The starting design was a helical minibinder of 92 residues, set against a phage protein, or possibly a single domain of it.

Target sequence: MIDNLLDGLKEGRIKAAEFGQGVDKAMKETLEGTNISAEQLQKWGQAVANGGKEGSAAMTEIAQALSEVDDETKRNELGVKLFGR

Starting design: SERIRSRFLGYLFAAAMVETGDPREARYIAREAFFRIAREEGASVPDEVVDRDLDEAAEDYRRRPVRDAFEEAILMLRLQAAILDFLDDLAQ

Predicted structure:
Amino acid sequence: MIDNLLDGLKEGRIKAAEFGQGVDKAMKETLEGTNISAEQLQKWGQAVANGGKEGSAAMTEIAQALSEVDDETKRNELGVKLFGR
Amino acid sequence: SERIRSRFLGYLFAAAMVETGDPREARYIAREAFFRIAREEGASVPDEVVDRDLDEAAEDYRRRPVRDAFEEAILMLRLQAAILDFLDDLAQ
Repeated sequence: MIDNLLDGLKEGRIKAAEFGQGVDKAMKETLEGTNISAEQLQKWGQAVANGGKEGSAAMTEIAQALSEVDDETKRNELGVKLFGR
Repeated sequence: SERIRSRFLGYLFAAAMVETGDPREARYIAREAFFRIAREEGASVPDEVVDRDLDEAAEDYRRRPVRDAFEEAILMLRLQAAILDFLDDLAQ
């Protein structure tokens, strides 16, 4: 349904923006061994919260960085933590 | 711009495929979502242009379908970036 699609959009942005307030211990542990630092993820989250072109660029960068994660277990953990799936 | 719109429609179609698993239903959903968003912003885009972008989106999806929850998460981020870019492009 179209409404389900649009509702999903809001959740993704909100979760990404929450990293701007700090990356919790569980997420820091999941990021170990990846090319994604907690500091960088927090900076991207701040940019997402700011919105506009800065926010869209940050979401693109997060998506690109996630696409480079090769470990299947870490990929699954990140998918769940980012979008509850 | 046409690139921004085509990217947005591509990610809309992919997201609709994740929800439906049916290319015909996904096309309808993506098309209607696009026009709803465009209409809310006071924009008019010719049907022919949208349908061309959706043809390309369907071909692209056949080559690289979304396979798992991780790729769904990436798609949602990319779609969010694309909708913001599209809305910004309309405002100019």

All structures and binding outcomes described here were predicted by computation, and none was measured in an experiment.

The binder's fourth helix supplied most of the interface. Its Phe70, Ile74 and Leu77 lay along a largely nonpolar target surface that included Ala63, Leu66 and Phe83. Farther along, Gln80 rested against target Arg13 and Met59, Asp85 hydrogen-bonded to target Ser56, and Asp88 formed a salt bridge with target Lys53. From the second helix, Ile29 and Glu32 met target Ile2, while Arg36 paired with target Asp3. A script chose the mutations, and each mutant was built on the running best and compared with it.

Leu77Ile, in the fourth helix, left predicted binding about the same. Isoleucine kept leucine's contacts with target Ile62, Ala63 and Phe83 and added Met59. Elsewhere, binder Gln80 gained a hydrogen bond to target Arg13, while Glu71 lost its salt bridge to target Arg75. Such changes may have offset one another, and the starting design remained the running best.

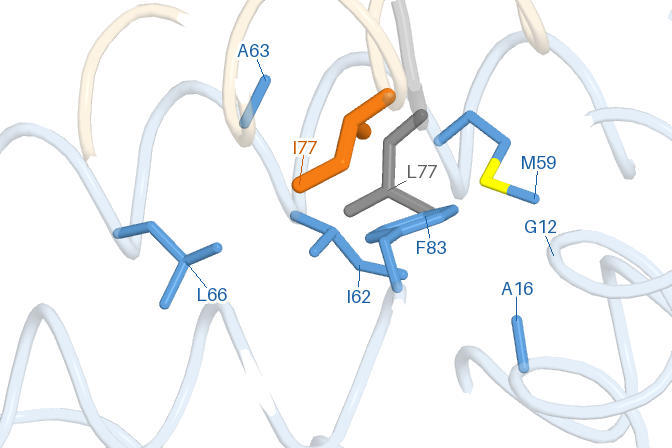
Leu77Ile, with the old side chain in gray, the new one in orange, and target residues including Met59, Ile62 and Phe83 in blue. Dashes in these pictures mark polar contacts in a single prediction; some don't hold up in repeat predictions, and the text doesn't count them.

Glu19Met + Ala73Ile + Leu79Ala + Gln80Ile brought a large predicted gain and became the running best. In the first helix, Glu19 had hardly reached the target, whereas Met19 lay against target Met1, Asn4 and Leu5. In the fourth, Ile73 kept target Phe83 and added Gly79, and Ile80 added target Leu9 and Gly12 to the contacts glutamine had made. Ala79 largely withdrew from that same Leu9. Broader nonpolar packing probably accounted for the gain, although no single mutation could be credited.

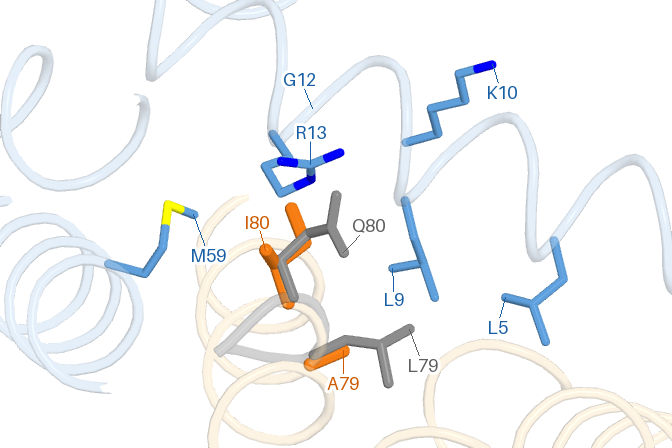
Gln80Ile and Leu79Ala beside target Leu9, Gly12, Arg13 and Met59.

Asp88Glu, near the end of the fourth helix, had no clear predicted effect and was not kept. Aspartate now only grazed target Lys53, and glutamate, with the same charge on a longer side chain, was similarly marginal against target Gly52 and Lys53.

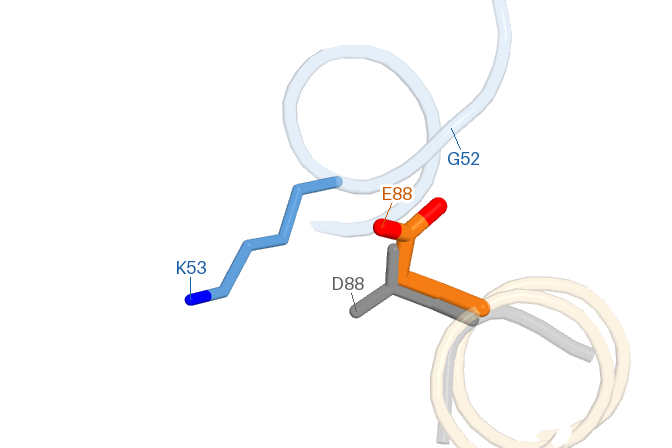
Asp88Glu near target Gly52 and Lys53.

Met76Ile + Ile80Glu + Ala81Arg + Asp85Met, all in the fourth helix, was predicted to bind much more weakly and was discarded. Ile76 settled against target Leu9, Glu80 formed a salt bridge with target Arg13, and Arg81 hydrogen-bonded to target Thr60. However, position 80 lost target Gly12, and the hydrogen bonds from positions 81 and 85 to target Ser56 disappeared. The new polar pairs may not have repaid those losses and the cost of stripping water from a carboxylate among nonpolar neighbours.

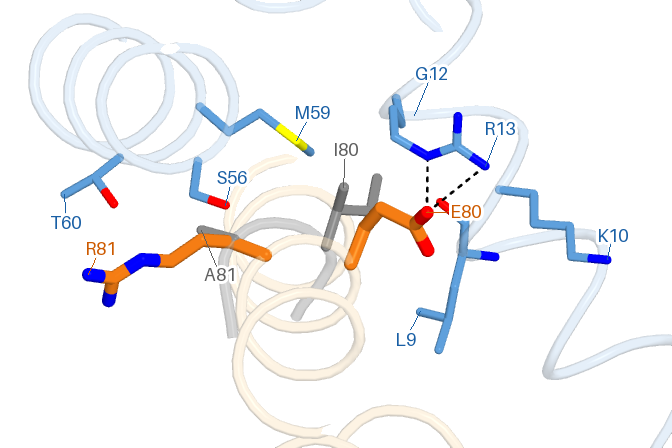
Ile80Glu and Ala81Arg with target Leu9, Arg13, Ser56, Met59 and Thr60.

Ile80Phe alone produced a large predicted loss. The ring still met target Leu9, Arg13 and Met59, but touched Lys10 in place of Gly12, and binder Leu84 lost contact with target Gly55. A glycine leaves a shallow hollow on a helix, and isoleucine plausibly fitted the one at target Gly12 better than a broad, rigid ring did. Ile80 stayed.

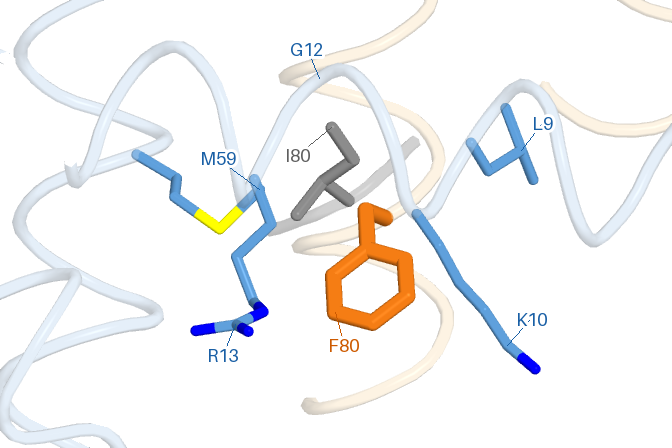
Ile80Phe among target Leu9, Lys10, Gly12, Arg13 and Met59.

Thr20Ser, in the first helix, was expected to help and was carried forward. The mutation removed a methyl group and kept the hydroxyl, and both residues merely brushed target Met1. Binder Ile37 newly met target Leu6, which suggested a small shift in how the helices sat, but the contacts at position 20 did not explain the gain.

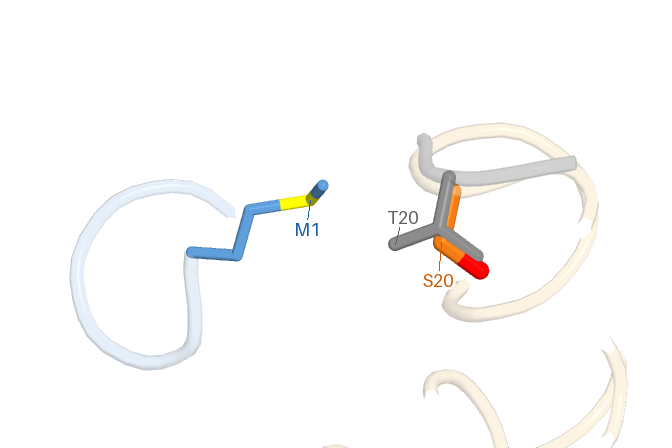
Thr20Ser beside target Met1.

Leu77Ile, tried again on this altered background, had a positive predicted effect and entered the running best. Leucine here touched target Met59, Ala63 and Phe83, and isoleucine reached Ile62 as well. Binder Asp88 also came against target Gly52. Isoleucine branches closer to the backbone than leucine, and since the same exchange had earlier been neutral, the value of that shape apparently depended on the surrounding residues.

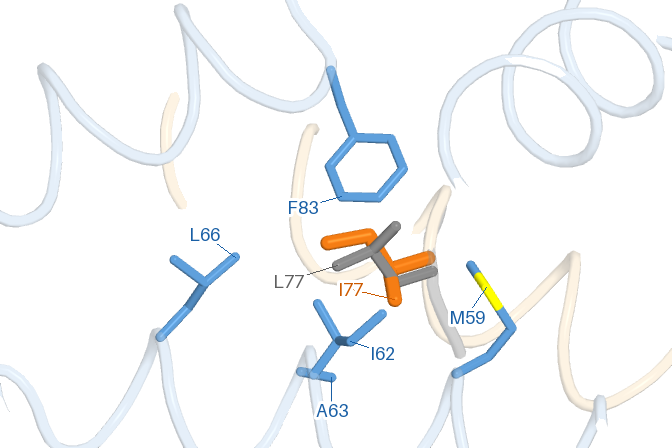
Leu77Ile with target Met59, Ile62, Ala63, Leu66 and Phe83.

Ile29Leu + Arg36Glu + Phe70Val + Leu84Glu was expected to hurt severely and was dropped. The mutant could not be placed reliably on the target, so only the former contacts offered clues. Arg36 had paired with target Asp3, which a glutamate would tend to repel. Phe70 had spanned target Leu66, Ser67, Arg75 and Asn76, a long reach for valine. Leu84 had covered target Arg13, Gly55 and Ser56, and Ile29 had met target Met1 and Ile2. Any of the changes could have contributed.

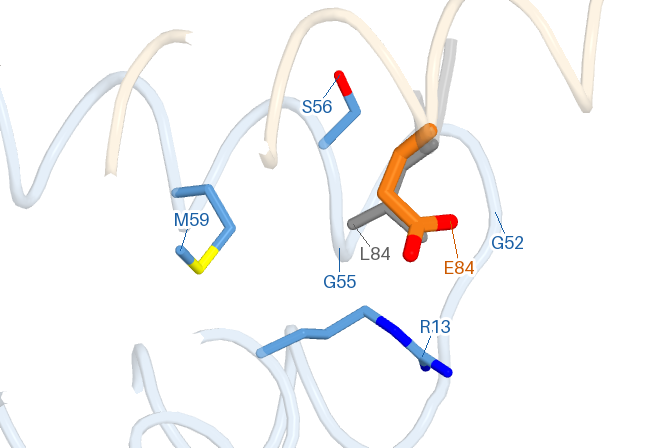
Leu84Glu with target Arg13, Gly55, Ser56 and Met59.

Val49Ala, in the third helix, made no appreciable difference to predicted binding and was left behind. Neither side chain had a lasting contact with the target, so trimming the valine presumably took nothing from the interface.

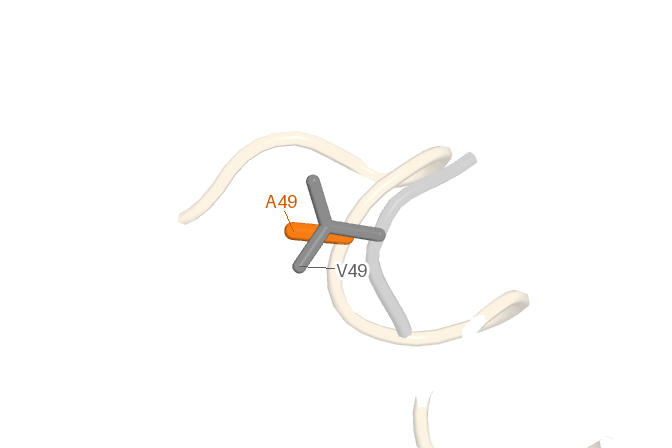
Val49Ala, with no target residue near enough to be drawn.

For Leu75Val, the predicted effect was neutral. Although position 75 belonged to the fourth helix, neither residue there engaged the target consistently. Binder Ala81 picked up target Met59 while Ile77 lost target Ile62, and the running best was unchanged.

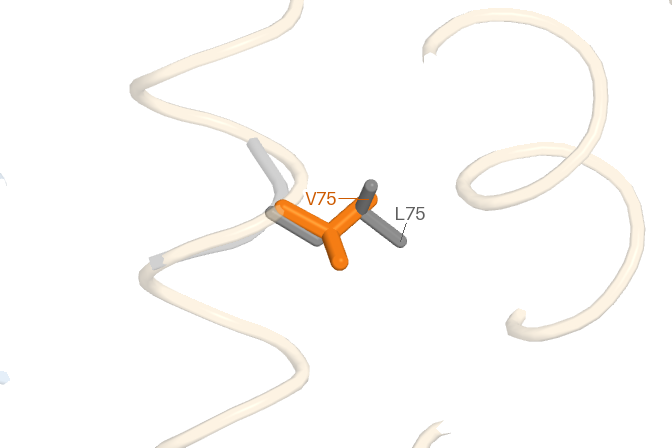
Leu75Val, with no target residue within drawing distance.

Met19Phe + Glu32Gly + Ile77Gln had a strongly negative predicted effect, and no dependable bound arrangement emerged. Met19 and Glu32 had lain against the target's N-terminal residues, and Ile77 had sat among target Met59, Ile62, Ala63 and Phe83. Glutamine's amide would find few hydrogen-bond partners there, glycine could loosen the second helix, and phenylalanine might crowd methionine's site. These possibilities could not be separated, and the mutant was rejected.

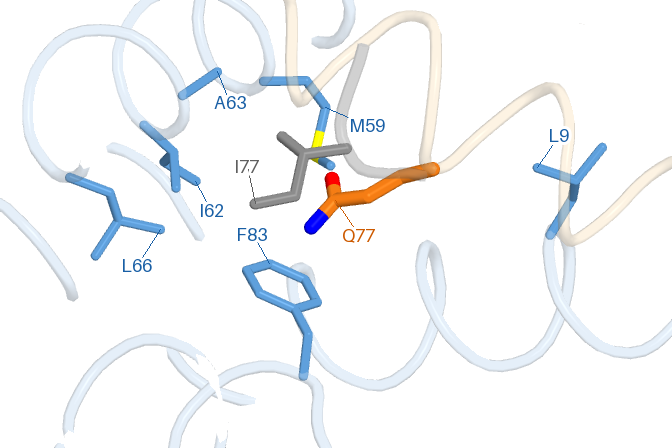
Ile77Gln, laid onto the earlier design's pose, with target Met59, Ile62, Ala63 and Phe83.

With Ile73Pro, the design was predicted to bind far more weakly. Proline kept target Gly79 and Phe83 but lost Val80. Although some contacts formed elsewhere, binder Phe70 came away from target Leu66 and Ser67, and Ile74 from target Ala63. Proline lacks the backbone NH needed for helical hydrogen bonding, so it probably distorted this stretch of the fourth helix. Ile73 was retained.

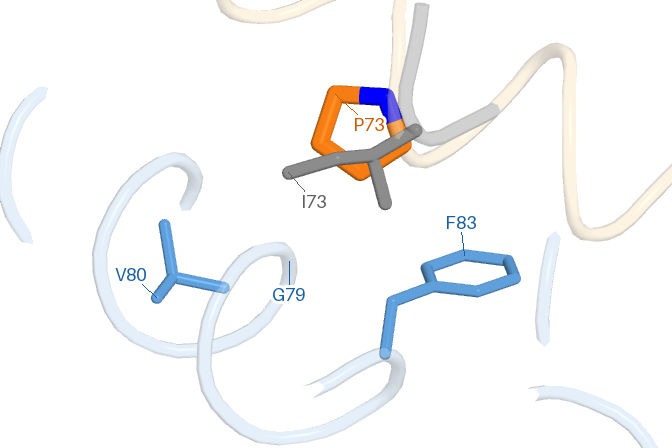
Ile73Pro facing target Gly79, Val80 and Phe83.

Tyr28Ala + Ile73Arg + Ile80Val + Asp85Pro gave a large predicted loss and was set aside. Ala28 gave up a faint contact with target Ile2, Arg73 lost target Val80 and Phe83, and the shorter Val80 no longer reached target Gly12. Pro85 touched target Ser56 without aspartate's hydrogen bond. Poorer nonpolar packing and a proline within the helix were both plausible causes, which new contacts elsewhere with target Leu5 and Leu9 did not overcome.

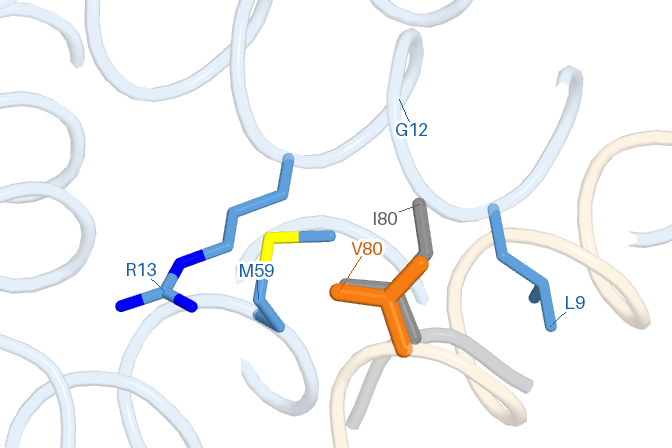
Ile80Val with target Leu9, Gly12, Arg13 and Met59.

Asp85Asn was expected neither to help nor to hurt, and was not adopted. The neutral amide lost the hydrogen bond to target Ser56, only skimming that residue and Lys53, while binder Ala81 gained target Met59. This hydrogen bond therefore seemed dispensable, and its loss alone was unlikely to explain the setbacks in the mutants containing Met85 or Pro85.

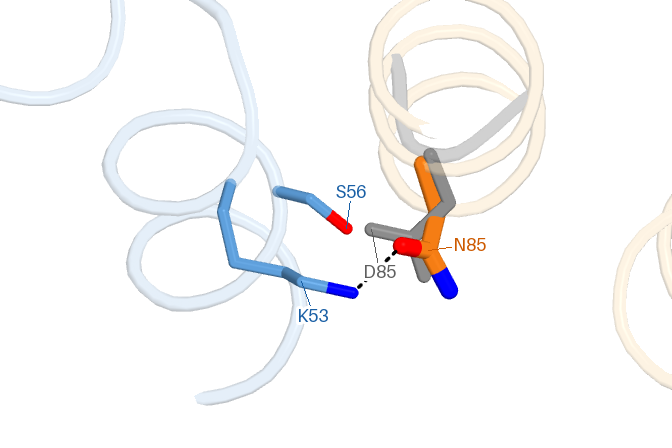
Asp85Asn near target Lys53 and Ser56.

Ile29Thr + Phe70Tyr + Ile77His + Asp88Ser was predicted to bind about as tightly as the running best, which stayed in place. Thr29 added target Leu5. Tyr70 hydrogen-bonded to the backbone of target Leu66 but lost Ser67 and Asn76, and Ser88 bonded to the backbone of target Lys53. His77 kept all of isoleucine's partners and added target Leu82. A partly polar ring could apparently occupy this site, although the accompanying mutations may have masked a cost.

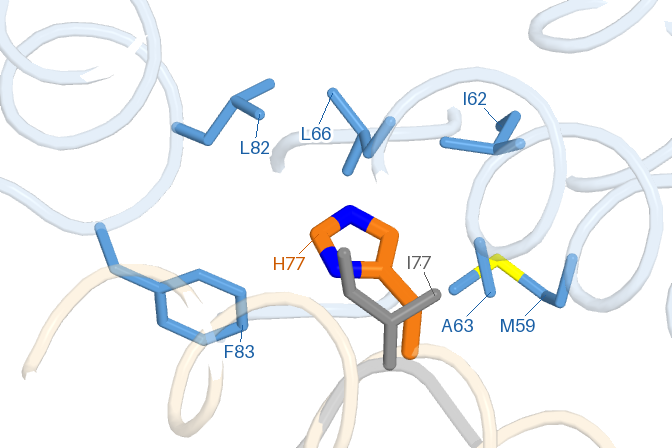
Ile77His among target Met59, Ile62, Ala63, Leu82 and Phe83.

The predicted effect of Ile74Tyr was negative, so isoleucine remained. Tyrosine kept target Ala63 but exchanged the nonpolar Leu66 for Ser67, and binder Ile77, one helical turn away, lost target Ile62. The larger ring may have been unable to settle where the compact aliphatic side chain had sat.

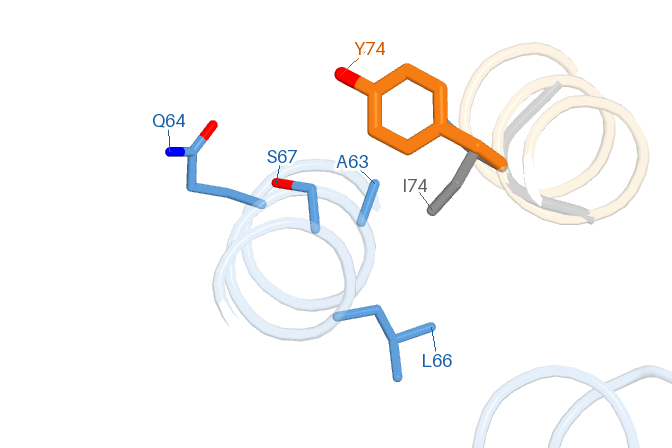
Ile74Tyr beside target Ala63, Gln64, Leu66 and Ser67.

Glu41Ala + Ile83Glu + Asp88Glu was predicted to bind more tightly and became the running best. Position 41, in the second helix, had no persistent target contact before or after. Glu83 just reached target Leu9, where isoleucine had made no stable contact, and Glu88 kept target Lys53 but lost Gly52. Elsewhere, binder Leu12, Tyr28 and Met76 gained target Leu5, Ile2 and Gly8 respectively, while Ile77 lost target Ile62 and Leu84 lost target Arg13. The mutated residues' own contacts did not explain the gain, which may have been indirect.

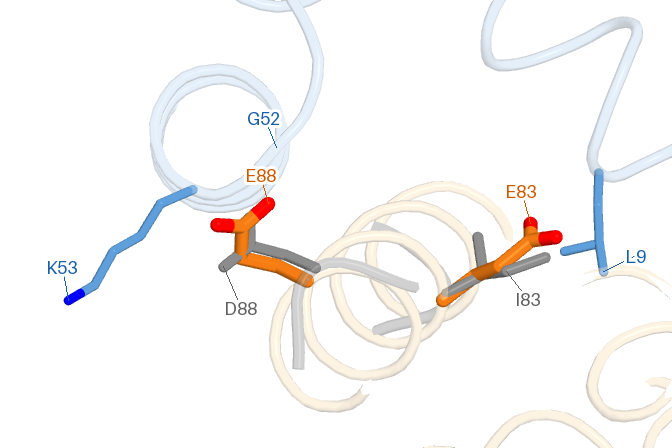
Asp88Glu and Ile83Glu with target Leu9, Gly52 and Lys53.

Glu83Lys left predicted binding essentially unchanged and was not kept. Lysine lay more fully against target Leu9, while binder Ala81 lost its packing against target Ser56. The tolerance of a charge reversal suggested that the sign of the charge mattered little at this edge of the interface.

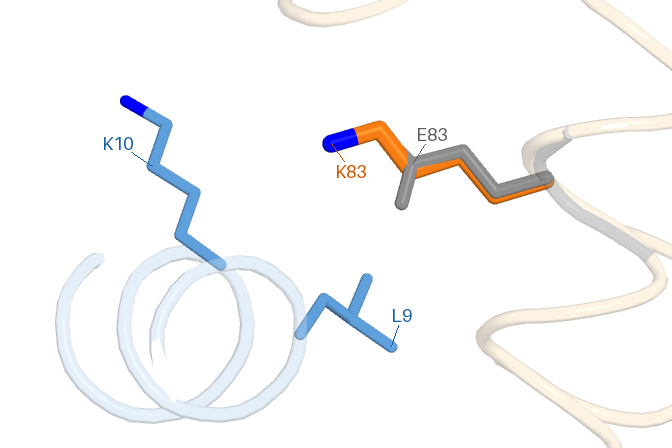
Glu83Lys near target Leu9 and Lys10.

The best design overall thus carried Glu19Met + Thr20Ser + Glu41Ala + Ala73Ile + Leu77Ile + Leu79Ala + Gln80Ile + Ile83Glu + Asp88Glu. It was predicted to bind far more tightly than the starting design, and its interface was modelled with confidence.

Final design: SERIRSRFLGYLFAAAMVMSGDPREARYIAREAFFRIAREAGASVPDEVVDRDLDEAAEDYRRRPVRDAFEEIILMIRAIAAELDFLEDLAQ

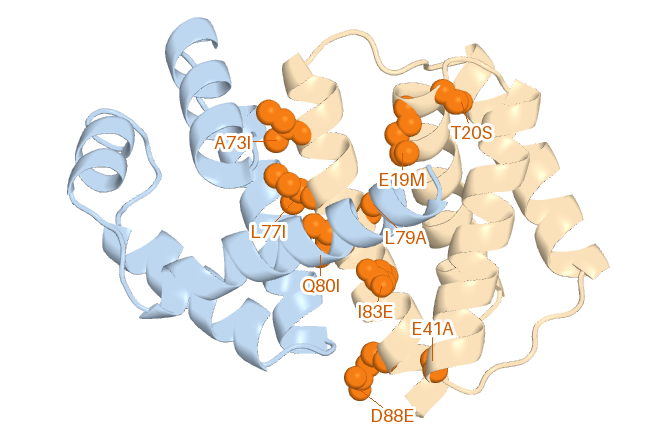
The final complex, with the target in pale blue, the binder in pale orange, and side chains that differ from the start as orange spheres.

Against this target, the predictions favored a nonpolar stripe along the binder's fourth helix. It began with an aromatic residue at position 70 against target Leu66 and Arg75, and ended with Leu84 over target Gly55 and Ser56. Compact, branched side chains lay between: Ile73 on target Gly79, Val80 and Phe83, Ile74 on target Ala63 and Leu66, Ile77 on target Met59, Ala63 and Phe83, and Ile80 over target Gly12. They also favored a second patch, in which binder Met19, Ile29 and Ile37 covered the target's N-terminal residues and Arg36 paired with target Asp3, although these were never tested singly.

Binder positions 49, 75, 83, 85 and 88 each tolerated the single substitution tried. The clearest things to avoid were bulky aromatic rings at positions 74 and 80 and proline at 73. Charged residues at 73, 80 or 84, glutamine at 77 and charge reversal at 36 also appeared unfavorable, though only as parts of combined mutants. On the whole, the predictions favored close-fitting nonpolar side chains on an unbroken helix over additional polar bonds.